Scientist: How does a nanobody hold on to a surface of strands and loops where acidic, basic and greasy side chains lie close together? That is the problem posed by this DUF4783 domain-containing protein from Chitinophagaceae.

The target is: MEFIIPIKTVGKALLISGLLMSFTVMNPFNNVVSALKKGNVDELSHYFDNMVEITLPANANSYSKSQAMVILKEFFANNPVKNFRLIHKGNSGEGSSFGIGNLETEKGIYRTTFFFREKGDSFVIQELRFERKKE

The starting nanobody, numbered sequentially rather than by an antibody scheme, is: QVQLQESGGGLVQAGGSLRLSCAASRSLSSASDMNWYRQPPGMQRELVATINYRGRKFYADSVKGRFTISRDRARNTVYLQMNSLKPEDTGVYYCNATVLDELTLLLEDYWGQGTQVTVSS

This is the structural model for those sequences.
Amino acid sequence: MEFIIPIKTVGKALLISGLLMSFTVMNPFNNVVSALKKGNVDELSHYFDNMVEITLPANANSYSKSQAMVILKEFFANNPVKNFRLIHKGNSGEGSSFGIGNLETEKGIYRTTFFFREKGDSFVIQELRFERKKE
Amino acid sequence: QVQLQESGGGLVQAGGSLRLSCAASRSLSSASDMNWYRQPPGMQRELVATINYRGRKFYADSVKGRFTISRDRARNTVYLQMNSLKPEDTGVYYCNATVLDELTLLLEDYWGQGTQVTVSS
Repeated sequence: MEFIIPIKTVGKALLISGLLMSFTVMNPFNNVVSALKKGNVDELSHYFDNMVEITLPANANSYSKSQAMVILKEFFANNPVKNFRLIHKGNSGEGSSFGIGNLETEKGIYRTTFFFREKGDSFVIQELRFERKKE
Repeated sequence: QVQLQESGGGLVQAGGSLRLSCAASRSLSSASDMNWYRQPPGMQRELVATINYRGRKFYADSVKGRFTISRDRARNTVYLQMNSLKPEDTGVYYCNATVLDELTLLLEDYWGQGTQVTVSS
């Protein structure tokens, strides 16, 4: 009988019975959340297609994968990440999903939105937005 | 400054439909997103639907397939069509505009006062 053995304390044994949480298959969504939490562009780039839309406070554009990596590495270098807190997630109703959260950086908090879509058998980031919040 | 006014709430039986409207007091910049949140009794406010500045629509899992957000920029109004309503949809529904201030480049949130939706069994 597996059920609700608290996932945290059962970290060691919990993988067994804490399986009430929906961690069934490696989920690109969770990987992107993790990458944002670390400010890790290389991990994010695994989900970039040929082009990805990126919105930063001063501009928004569609970038190639290599351009997006350069832009984002500079952004995270200038805004060292302390944490990322997911606030909302949902679906567009077309096999796509989104997440909205707060990226806590040393320079301020950015509302961060990411949008996945299906492409064949994989998922790609279609849009990634970083918008500085007024405090 | 922008004022948001919701309307269209009310009492409806389960399985019924309602259409919420949110009118903005003036035109919002093209870099604005419109959102619907709801606060069920005794619970935290939660995002229900978003239509972003490019017109892409997003929904919480709990309302997917039942709710539709739409935006009429000419009338400065956003709508939430709610079909197949359930008692769990009961709550105060809030309109929210997330607007990028073109001078400061800071994101600002504007909130309406909310409209009550009550879904009876």

Colleague: It has to suit each kind of chemistry in the right place. Every structure and binding outcome here is computed, not measured.

Scientist: Each round alters the baseline, the best binder so far. What does Y53S in CDR2 do to complex formation?

Colleague: It is predicted to favour it, so S53 is kept. The tyrosine rests against target R129, while serine makes no lasting contact. The contacts don't explain the gain.

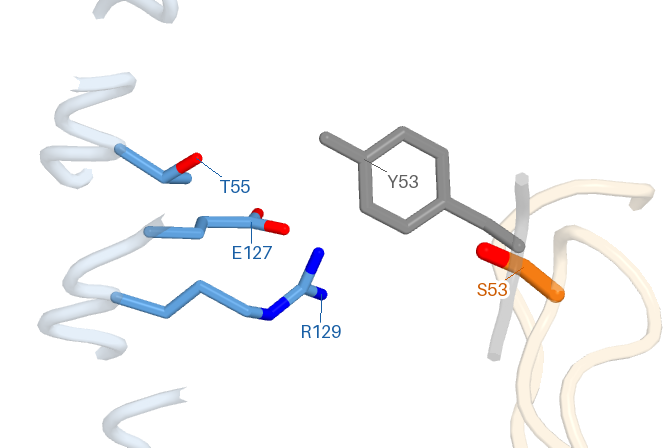
Y53S near target E127 and R129, with the old side chain gray, the new one orange and target residues blue. These views use one predicted model apiece and draw its polar contacts as dashes; only those that persist from model to model count as bonds in the text.

Scientist: What do R54G in CDR2 and E108Y in CDR3 do to the strength of the complex?

Colleague: They weaken it greatly in the prediction, and are dropped. Binder R54 forms salt bridges with target E53 and E127, and binder E108 with target K134. Without those charges, no reliable binding arrangement emerges.

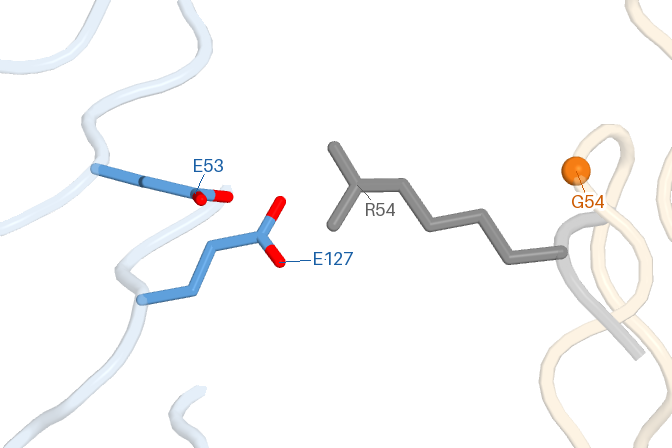
R54G with target E53 and E127.

Scientist: Is the effect of R56S, in CDR2, on affinity positive, negative or null?

Colleague: Negative, as modelled, so the baseline stands. Arginine hydrogen-bonds to target Q126, whereas serine finds no steady partner.

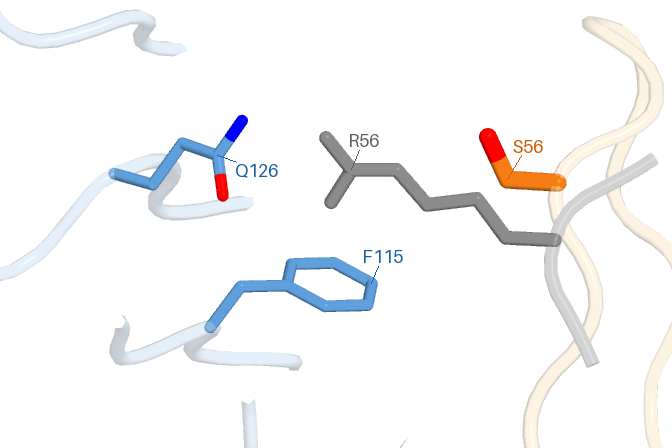
R56S with target F115 and Q126.

Scientist: Could R56N cost the binder some of its grip?

Colleague: Yes, the predicted grip loosens, and R56 stays. Asparagine also loses target Q126. Both replacements can hydrogen-bond, so arginine's reach or charge probably matters.

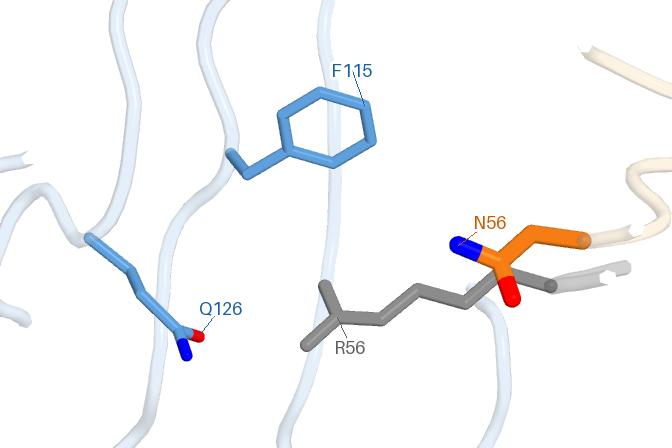
R56N with target F115 and Q126.

Scientist: Are A31G in CDR1 and T98N in CDR3 an upgrade?

Colleague: Yes, a predicted upgrade, and both carry forward. Binder T98 only grazes target R111, while asparagine lies against it and forms a hydrogen bond, as suits an amide oxygen beside arginine. Position 31 has no stable contact either way, but neither substitution is tested alone.

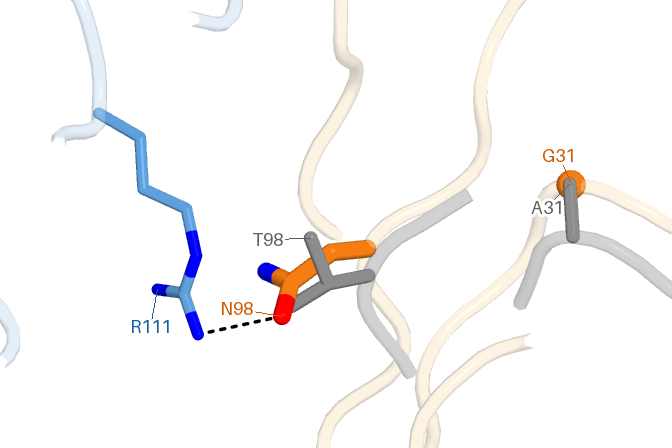
T98N and A31G, with target R111.

Scientist: How do Y59R in CDR2 and L107F in CDR3 affect complex formation?

Colleague: They are predicted to disfavour it, and are set aside. Binder R59 keeps the backbone bond to target N91 and adds a hydrogen bond to the backbone of S92. Binder F107 keeps its backbone bonds but loses leucine's contact with target R111, and binder N98 loses its hydrogen bond there too. Disturbing that arginine may outweigh the new bond.

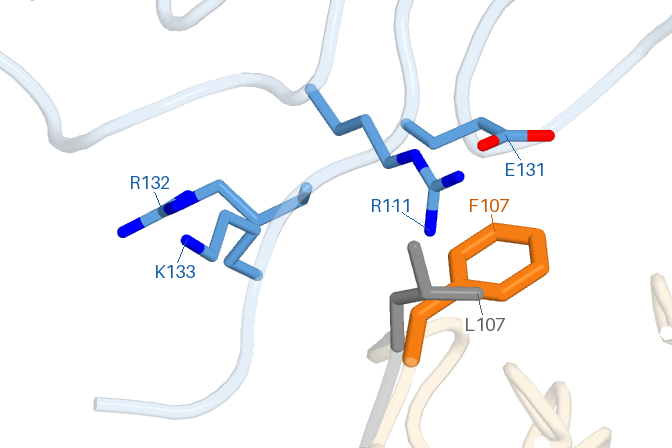
L107F with target R111, E131, R132 and K133.

Scientist: What do F58Q in CDR2 and L107K do to the complex's strength?

Colleague: The predicted complex is far weaker, with no dependable placement of the binder, so neither stays. Binder F58 sits against target S92, F98 and F115, and binder L107 against target R111 and E131. Both substitutions give up nonpolar packing, and lysine may clash with the nearby positive charges.

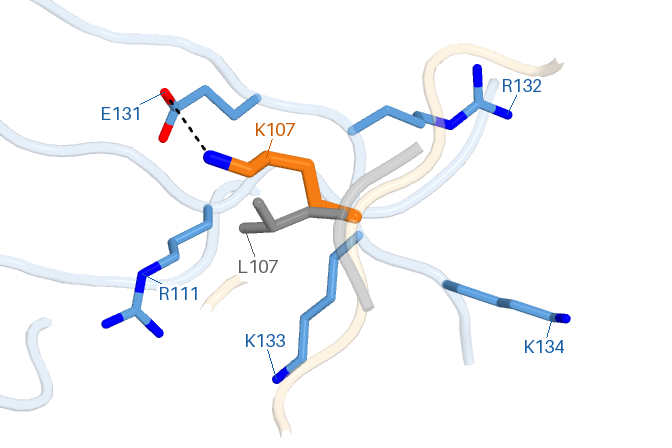
L107K with target R111, E131, R132 and K134.

Scientist: On the present baseline, is the effect of R54G with E108Y positive, negative or null?

Colleague: Negative for computed affinity, so the pair is discarded. Glycine loses the salt bridges to target E53 and E127, and binder R56 loses its own to E127. Tyrosine still touches target K134 but cannot pair with its charge. Removing arginine from beside the positive target R129 apparently doesn't compensate.

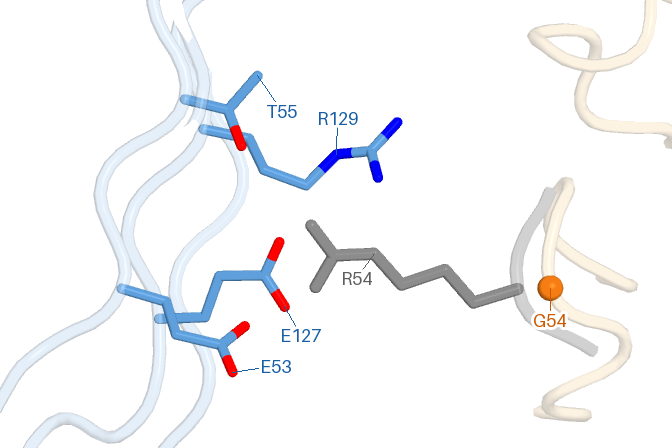
R54G with target E53, E127 and R129.

Scientist: Could N52F in CDR2 loosen the grip?

Colleague: No, the modelled grip tightens, and F52 joins the baseline. Asparagine has no consistent contact, whereas the ring settles against target F98, I100, T113 and F115. Covering this largely hydrophobic patch probably shields it from water. Binder R56 also gains a hydrogen bond to target Q126.

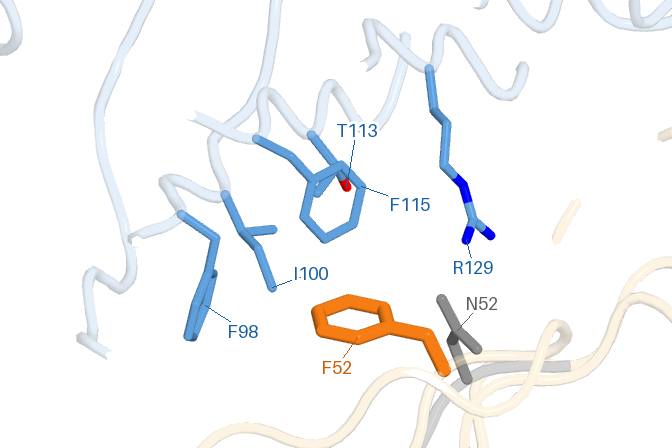
N52F with target F98, I100, T113 and F115.

Scientist: Is R54K, with L100V in CDR3, an upgrade?

Colleague: Yes, by prediction, and both are retained. In this baseline, binder R54 only brushes target E53, while lysine forms salt bridges with E53 and E127. Binder V100 meets target E131, where leucine has no steady contact, and the backbone of binder G31 now bonds to target R129. The credit can't be divided.

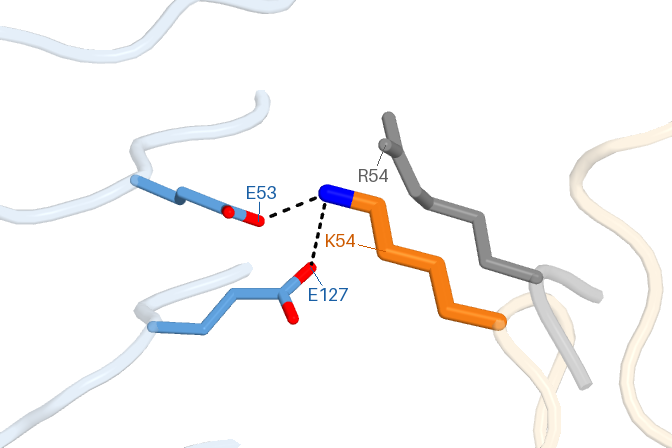
R54K with target E53 and E127.

Scientist: What is the outlook for complex formation with D33Y in CDR1?

Colleague: It is predicted to be strongly disfavoured, so D33 remains. Tyrosine touches target I100 and hydrogen-bonds to R111, but gives up aspartate's salt bridge with R129. Binder F52 also loses target I100, and binder K54 its bridge to target E127. The ring seems to remove an anchor and crowd its neighbours.

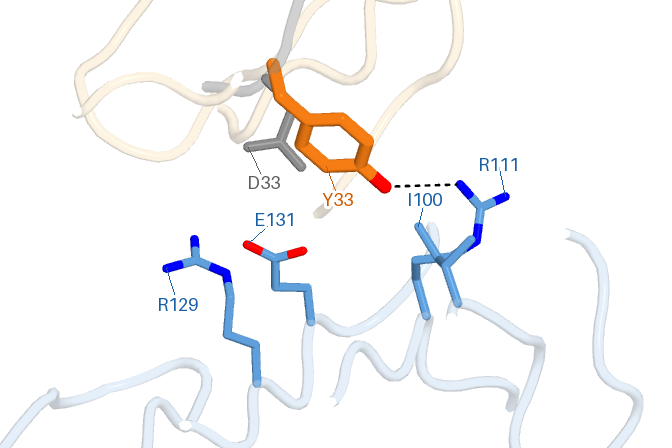
D33Y with target I100, R111, R129 and E131.

Scientist: What do G31T and K54G do to the strength of the complex?

Colleague: They are expected to weaken it, and are left behind. Binder T31 skims target R129 and E131 without glycine's backbone bond to R129, and binder G54 loses both of lysine's salt bridges. Either loss could be responsible.

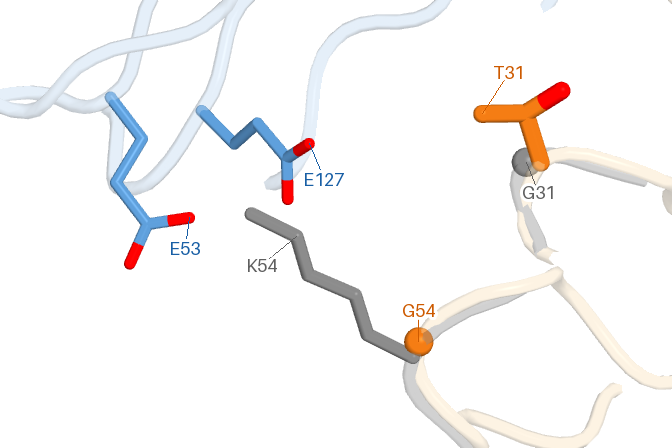
G31T and K54G, with target E53 and E127.

Scientist: Is the effect of F52V and K57S, both in CDR2, positive, negative or null?

Colleague: Strongly negative for predicted affinity, so the baseline holds. Valine keeps only target F115, losing F98 and I100. Binder position 57 makes only glancing contact with either residue, and binder K54 loses its bridge to target E127. An underfilled hydrophobic patch is the likelier cause, though the pairing leaves that unproven.

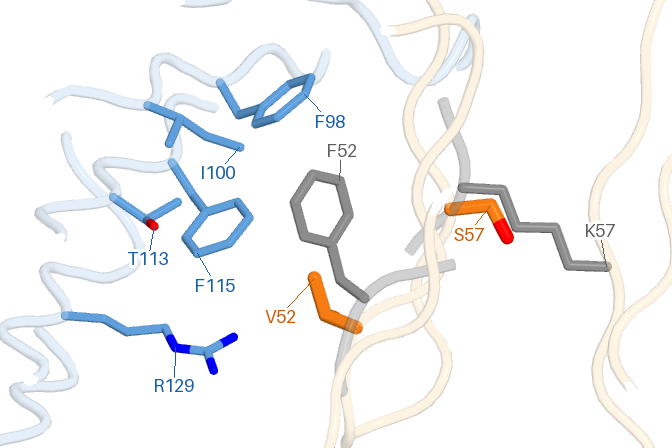
F52V and K57S, with target F98, I100 and F115.

Scientist: Could N98D cost some grip?

Colleague: Yes, the computed grip loosens, and N98 stays. The hydrogen bond to target R111 becomes a salt bridge, but binder D33 now lies near the similarly negative target E131. That repulsion, or the cost of stripping water from a carboxylate, may outweigh the bridge.

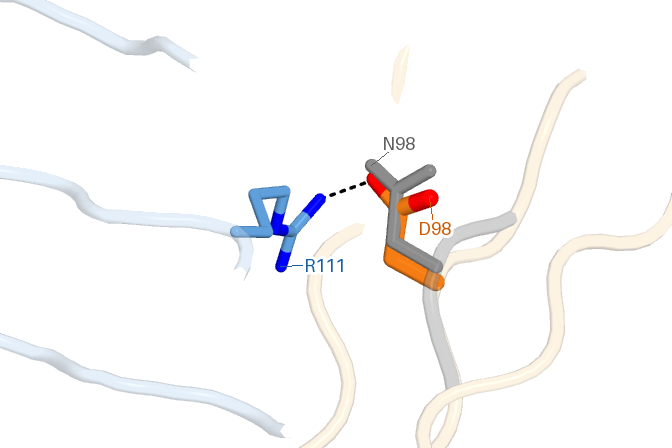
N98D with target R111.

Scientist: Is F58Q, with L106Y in CDR3, an upgrade?

Colleague: No, it's a predicted downgrade, and neither is kept. Binder Q58 retains target F98 but loses G90. Binder Y106 adds target K133 to leucine's contacts with R132 and K134. Meanwhile, backbone bonds vanish between binder L107 and target K134, and between binder G31 and target R129, perhaps costing more than the added contact supplies.

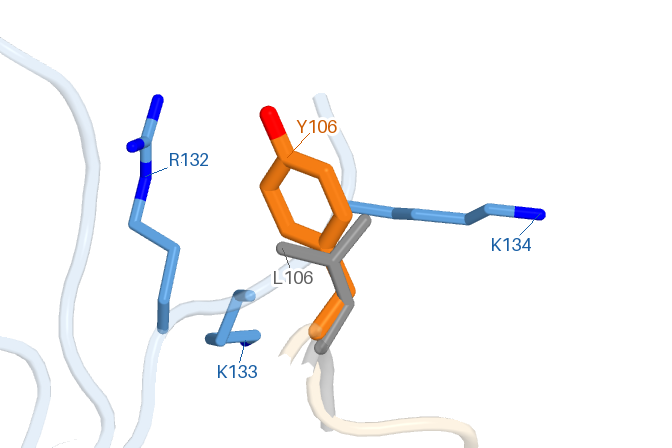
L106Y with target R132, K133 and K134.

Scientist: Which design comes out best overall?

Colleague: The one carrying A31G, N52F, Y53S, R54K, T98N and L100V. It is predicted to bind far better than the start, with a confidently modelled interface.

Its sequence is: QVQLQESGGGLVQAGGSLRLSCAASRSLSSGSDMNWYRQPPGMQRELVATIFSKGRKFYADSVKGRFTISRDRARNTVYLQMNSLKPEDTGVYYCNANVVDELTLLLEDYWGQGTQVTVSS

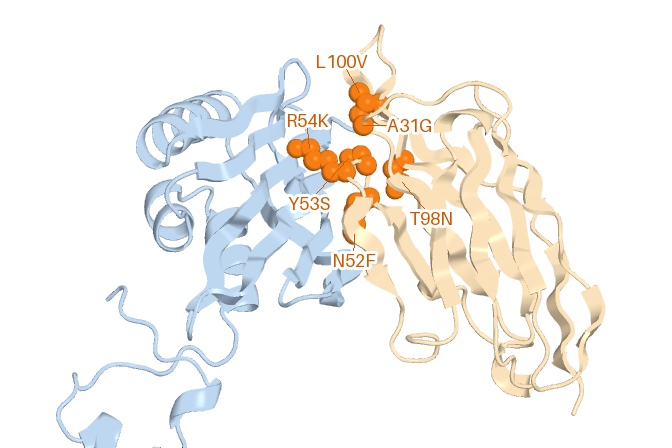
The final complex, with the target pale blue, the binder pale orange and side chains that differ from the start as orange spheres.

Scientist: So what does this target want from a binder?

Colleague: The predictions favour aromatic rings at binder positions 52 and 58 over the hydrophobic patch around target F98, with the clearest evidence at 52. They favour long, positive side chains at binder 54 and 56 facing target E53 and E127, aspartate at 33 against target R129, and neutral asparagine at 98 beside target R111. Serine beats tyrosine at binder 53.

The best model also has framework Y37 and L47 against target H88. Its CDR3 leucines 105 to 107 pack on the target, with L107 bonding to the backbone of target R132 and K134, and binder E108 pairing with K134.

The predictions argue against tyrosine at binder 33, aspartate at 98 and short polar residues at 56. On evidence from paired substitutions only, they also discourage shrinking either ring, removing the charges at 54 and 108, or replacing L107.